Q: The target is a type II toxin-antitoxin system RelE/ParE family toxin from Clostridium: MQNTITYSPHYNKKINKIFDDLECISTARMARFLKSYINAIETITIYANSSSNPNEKRLQMLNYKFKFFDEYVLIYRISNSNIIKMRDIYSQNENYQEYI

The starting design is a 90-residue minibinder: MTRIERVIKKVEILADIVDASPLPTRPVLDFMLSYAGEIGGAIIELQENARRNGATEEDERQIRETIALYDDLLRKLDALRRRVDAAEAQ

Predicted complex (target, then binder):
């Protein structure tokens, strides 16, 4: 059974800002990000449960997962058996677990 | 790098990704198609800017090249979509 990904409006705003910021830096940086991002989405689609668990039990009970790629972390929830809800994206250098 | 050159690079980057992904998952294909749509919008803006503000002969040549590359990219994406559709119909 194939996993479905849905994207929150919040996630869409943040990913678009990252695209804009990286393009301003260079085409090569954008290319590196895109390749890593596509690989991350592919991995999440196939192996949704293989990503890292949060440290906090509250987040674990809400079925949050963290997928690290490039210099970022994708934050998603596994809602129903085939539905993945993409919730947020942060730089790995941020205290992202405190913001969720 | 000029605006036109940046759009050419985006086409080339996506084309390379498509070539490296012979059978992507549906979510990855959906992203590729969405990004191709963004590139298409950028090409339309290049053409409109050239019409309104004028363009050098070199600019016009580069825009034609961009469109040719983009048309080839769309053919690759259509073939890829058909492969994904066929695999899901199994």
């Amino acid at each position: 059974m194939q996993n479905t990904i849905t994207y929150s409006p919040h996630y869409n705003k943040k990913i678009n800002k990252i695209f804009d910021d990286l393009e301003c830096i260079s085409t090569a940086r954008m290319a590196r990000f895109l390749k890593s991002y596509i690989n991350a989405i592919e991995t999440i689609t196939i192996y949704a449960n293989s990503s890292s668990n949060p440290n906090e039990k509250r987040l674990q009970m809400l079925n949050y997962k963290f997928k690290f790629f490039d210099e970022y972390v994708l934050i998603y929830r596994i809602s129903n058996s085939n539905i993945i809800k993409m919730r947020d994206i942060y730089s790995q250098n941020e205290n992202y677990q405190e913001y969720i | 790098m000029t605006r036109i050159e940046r759009v050419i690079k985006k086409v080339e980057i996506l084309a390379d990704i498509v070539d490296a992904s012979p059978l992507p998952t549906r979510p990855v294909l959906d992203f590729m198609l969405s990004y191709a749509g963004e590139i298409g919008g950028a090409i339309i803006e290049l053409q409109e800017n050239a019409r309104r503000n004028g363009a050098t002969e070199e600019d016009e040549r580069q825009i034609r090249e961009t469109i040719a590359l983009y048309d080839d990219l769309l053919r690759k994406l259509d073939a890829l979509r058909r492969r994904v559709d066929a695999a899901e119909a199994q």

A: All structures and outcomes here are computed predictions; none is measured.

Q: Binder I13 rests against target T27 and A31, while binder T25, in a loop, hydrogen-bonds to target E42 and touches T45 and I46. With I13V and T25I, which way would binding move?

A: Sharply downward, the prediction says, and the variant cannot be placed confidently on the target. Valine shortens a packing side chain and isoleucine removes a hydroxyl; either could be responsible. The starting design remains the reference.

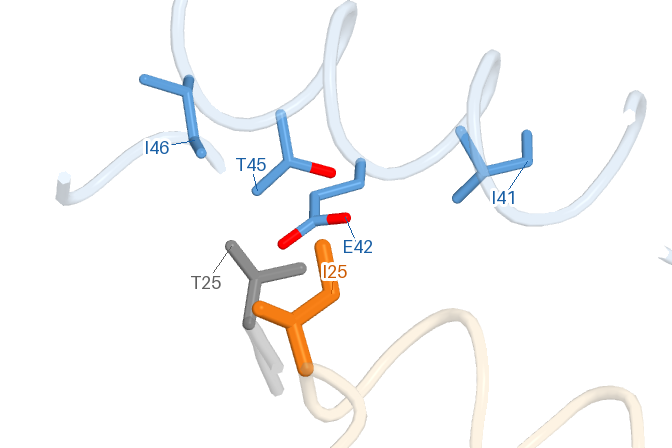
T25I, with the old side chain gray, the new one orange, and target I41, E42, T45 and I46 blue. Throughout, dashed lines are the polar contacts of just the one model drawn; the text goes by what most predictions agree on, which may be fewer bonds.

Q: Binder P27, early in helix 2, sits against target I5 and T45. What happens with P27T?

A: Predicted binding decreases greatly, again without a reliable placement, so P27 stays. Proline's ring may both fit this patch and steady the start of the helix.

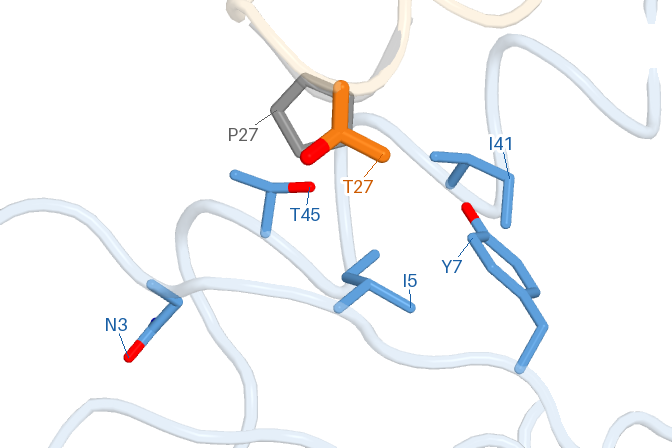
P27T laid onto the earlier design's pose, near target I5, Y7 and T45.

Q: How would K9A with T66S change engagement? Binder K9, in helix 1, touches target T27; binder T66, in helix 3, makes no lasting contact.

A: The pair strengthens predicted engagement and becomes the reference. A9 still meets target T27, S66 stays off the interface, and binder R6 gains a salt bridge to target E23. Trimming the lysine may let helix 1 settle better, but neither mutation can be credited alone.

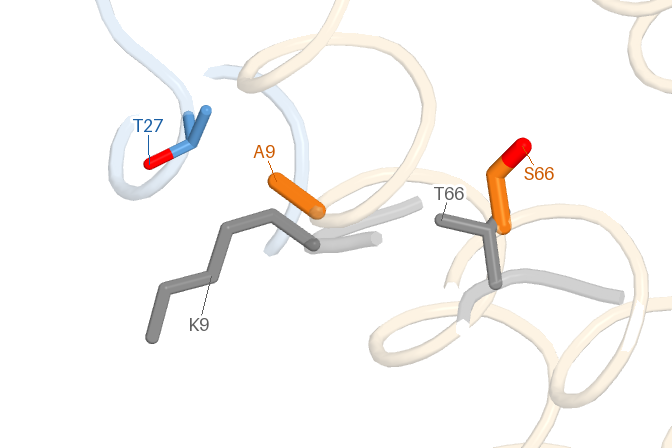
K9A and T66S, with target T27.

Q: If the reference acquires P27E, replacing the proline against target I5 and T45, where does binding go?

A: Far downward in the prediction, so the mutation is dropped. E27 touches the same two residues, so contacts alone don't explain it. Losing the ring and putting a charge beside isoleucine may both cost something.

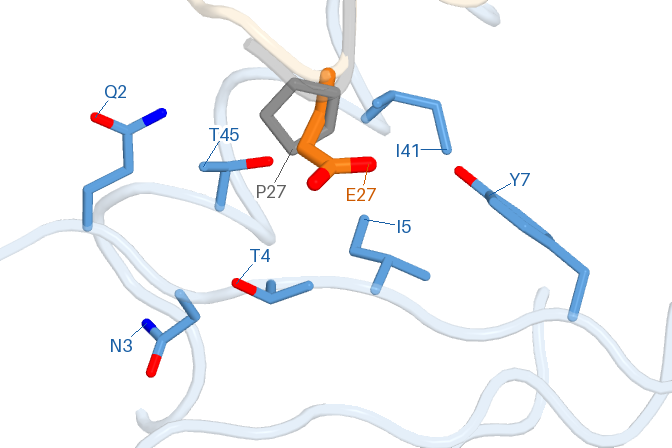
P27E, near target I5, I41 and T45.

Q: Binder V28, in helix 2, nestles against target I38, I41 and E42. What happens with V28T?

A: Predicted binding increases, making this the reference. T28 hydrogen-bonds to the side chain and backbone of target E42. Binder F31 gains target I41 and binder Y35 gains target F19, while binder A9 and I13 ease away from target T27. Threonine probably suits the spot by adding a hydroxyl at nearly valine's size.

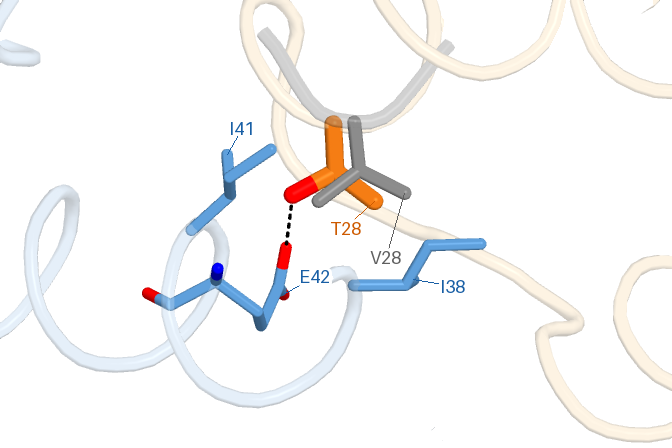
V28T, with target I38, I41 and E42.

Q: How would T25Y with F31E change engagement? Binder T25 bonds to target E42, and binder F31, in helix 2, lies among target F19, L34, Y37, I38 and I41.

A: They weaken modelled engagement severely and are not kept. Y25 retains only the backbone hydrogen bond to target E42. E31 bonds to target Y7 and Y37 but loses F19, L34 and I38. A carboxylate likely suits that hydrophobic patch poorly, though the tyrosine may share the blame.

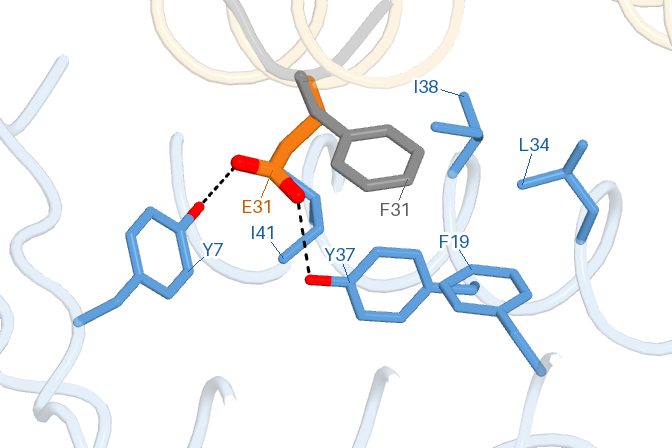
F31E, among target Y7, F19, L34, Y37, I38 and I41.

Q: Binder E88, in helix 3, grazes target Q2. Which way would E88Y move binding?

A: Probably nowhere: the prediction is about level, and the reference stands. Y88 leans on target Q2 and hydrogen-bonds to it, but contact with a possibly mobile chain end may be worth little.

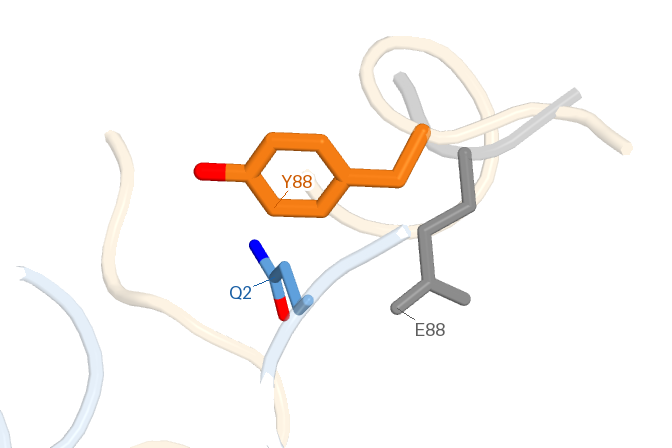
E88Y, with target Q2.

Q: Binder M1, at the chain's start, touches target T27, and binder loop residue P24 brushes target E42. What happens with M1H and P24H?

A: Predicted binding decreases, so neither is kept. H24 hydrogen-bonds to target E42, but H1 hardly reaches target T27, and binder K10, F31 and Y35 lose target M30, I41 and F19, respectively. The new bonds may come at the expense of packing elsewhere.

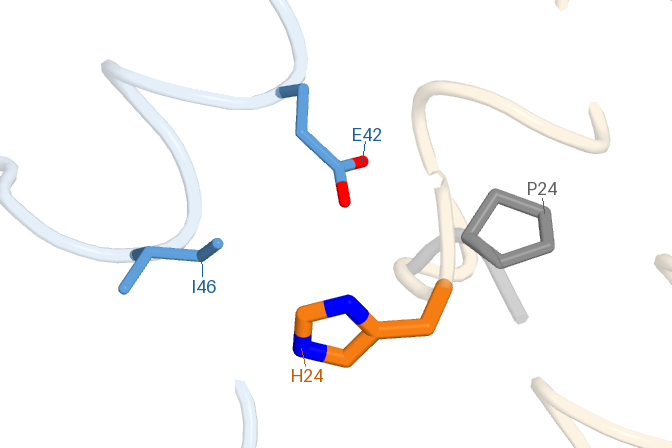
P24H, with target E42 and I46.

Q: How would P24V with T25S change engagement? In the binder's loop, P24 skims target E42, while T25 bonds to it and contacts target T45 and I46.

A: They leave predicted engagement about unchanged, and the reference holds. V24 stays peripheral. S25 packs less but keeps both hydrogen bonds to target E42, suggesting that threonine's hydroxyl matters more than its methyl.

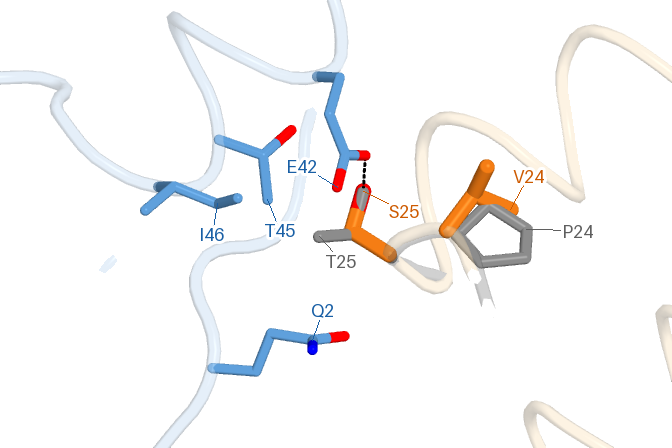
T25S and P24V, with target Q2, E42, T45 and I46.

Q: Binder L23, in the same loop, only just reaches target E42. Where would L23S take binding?

A: It is expected to stay flat, so L23 remains. S23 is equally marginal, and the leucine's bulk seems to add little to the interface.

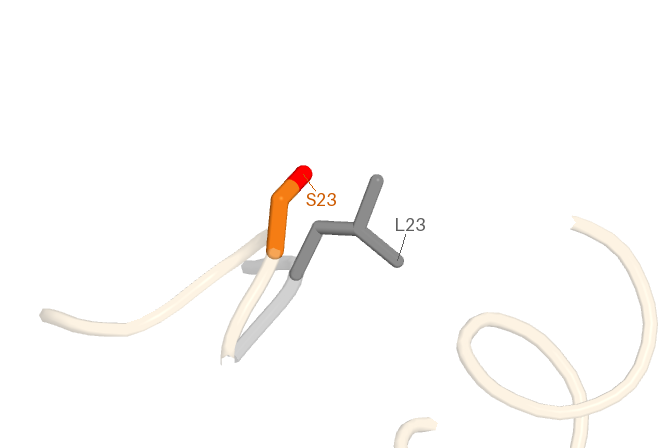
L23S, with no target residue close enough to draw.

Q: Binder A9 now only grazes target T27. What happens with A9V?

A: Predicted binding stays put, as does the reference. V9 restores packing against target T27, apparently too small a contact to matter.

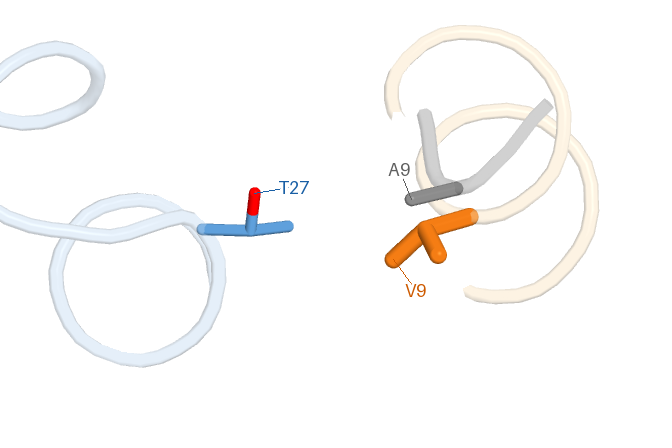
A9V, with target T27.

Q: How would P27W with Y35I change engagement? Along binder helix 2, P27 meets target I5 and T45, and Y35 meets target F19 and L34.

A: They greatly weaken predicted engagement and are discarded. W27 contacts target Y7 and I41 instead, I35 keeps only target L34, and binder T28 loses its bond to the backbone of target E42. The bulky indole may displace the helix, though the lost tyrosine could also count.

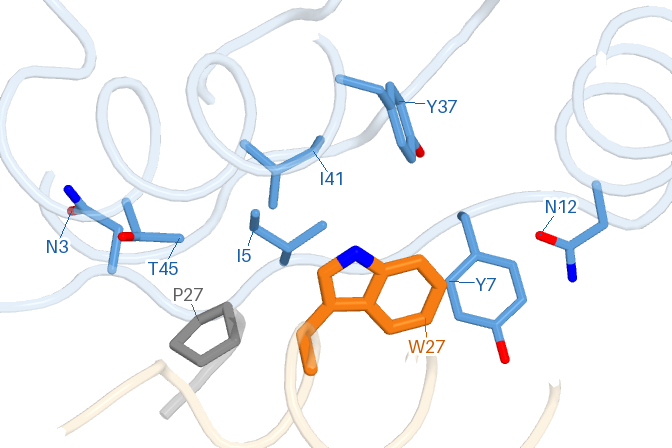
P27W, near target I5, Y7, I41 and T45.

Q: Binder R6, in helix 1, forms a salt bridge with target E23; binder E38, in helix 2, has no persistent contact. Which way would R6V with E38D move binding?

A: Neither way appreciably, by prediction, so the reference is unchanged. V6 touches target E23 and D38 stays clear. The bridge seems dispensable, perhaps because binder K10 supplies another.

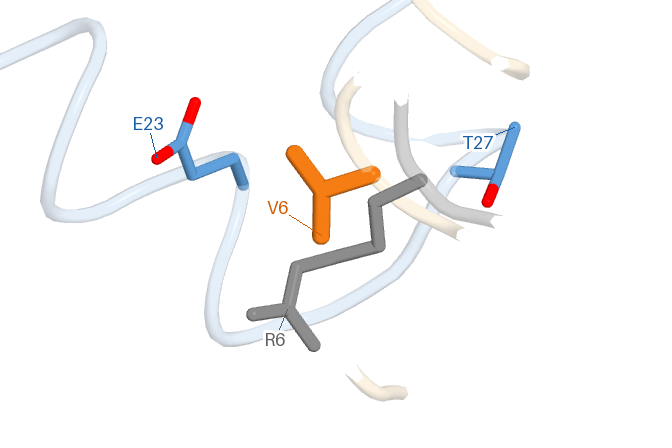
R6V, with target E23 and T27.

Q: What happens with P27A, at the binder proline beside target I5 and T45?

A: Computed binding decreases, though less than with threonine or glutamate, and proline stays. A27 keeps both contacts. A small nonpolar side chain may fit tolerably while lacking the ring's shape and backbone restraint.

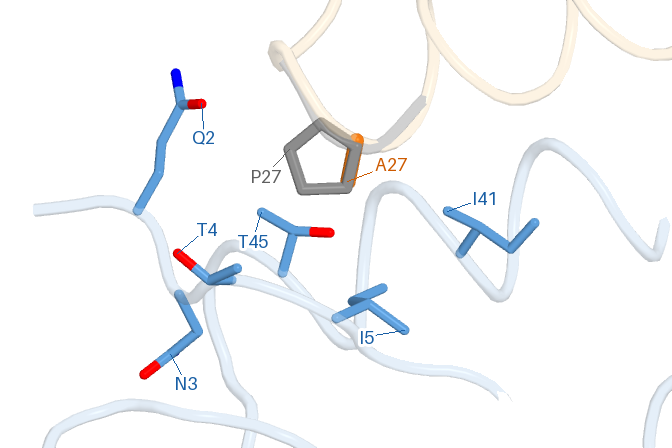
P27A, near target I5, I41 and T45.

Q: Neither binder P22, in the loop, nor Q62, in helix 3, contacts the target consistently. How would P22E with Q62L change engagement?

A: They leave modelled engagement much the same and are not adopted. Neither new side chain finds a steady partner, which probably explains it.

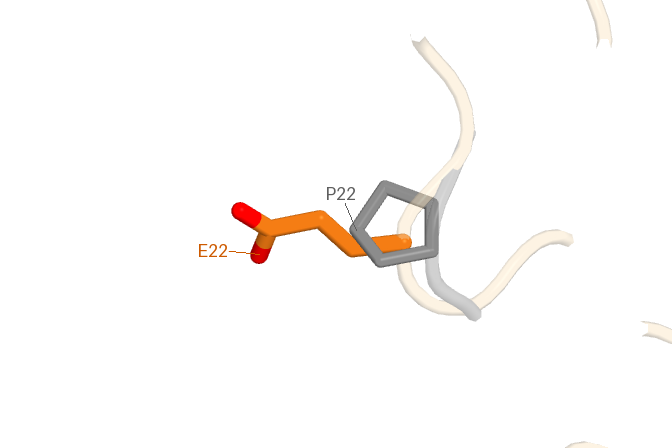
P22E, with no target residue near enough to show.

Q: Binder K10, in helix 1, packs against target E23 and M30 and pairs with E23's charge. Where would K10R move binding?

A: Most likely nowhere; the prediction is flat and K10 stays. R10 keeps the salt bridge but loses the packing, and binder R6 loses its own bridge. One positive partner for target E23 may suffice.

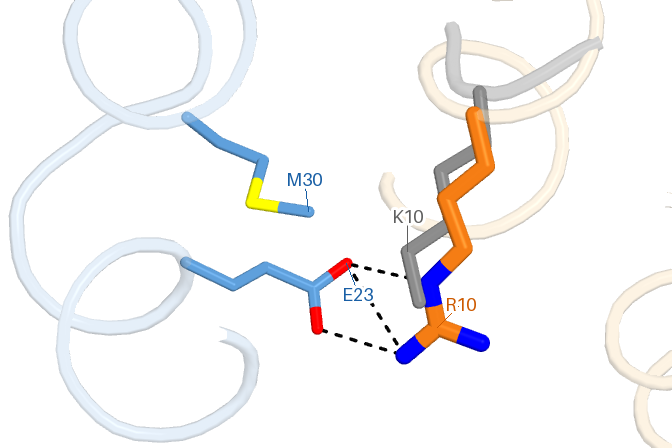
K10R, with target E23 and M30.

Q: Which design comes out best overall?

A: The one carrying K9A, V28T and T66S, predicted to bind far better than the start, with a confidently modelled interface: MTRIERVIAKVEILADIVDASPLPTRPTLDFMLSYAGEIGGAIIELQENARRNGATEEDERQIRESIALYDDLLRKLDALRRRVDAAEAQ

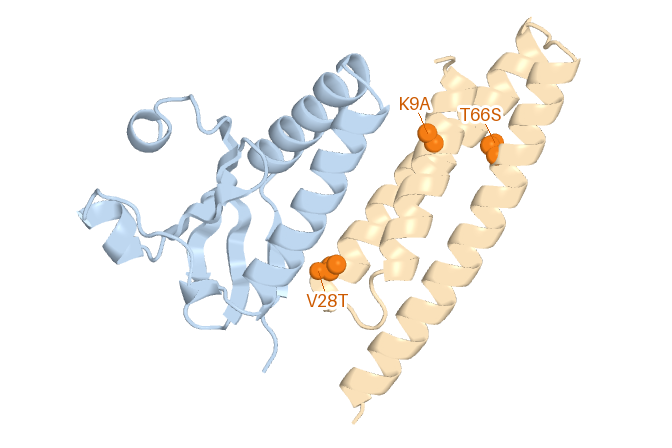
The final complex, with the target pale blue, the binder pale orange, and K9A, V28T and T66S as orange spheres.

Q: What does this target want from a binder?

A: The predictions favor small hydroxyl side chains facing target E42: threonine at binder position 28, the only gain traced to a single mutation, and threonine or serine at 25. They favor proline at 27, against target I5 and T45; every replacement tried fares worse.

The hydrophobic surface around target F19, L34 and I38 is covered by binder I17 and the aromatic F31 and Y35, although no variant isolates their contributions. Target E23 is met by positive residues at binder positions 6 and 10, and one salt bridge appears enough. Alanine or valine serves at binder position 9.

The predictions argue against bulk at binder position 25 and negative charge at 31, though that evidence comes from paired mutations. Extra contacts at the rim offer little predicted benefit, and new hydrogen bonds may not repay the loss of central packing.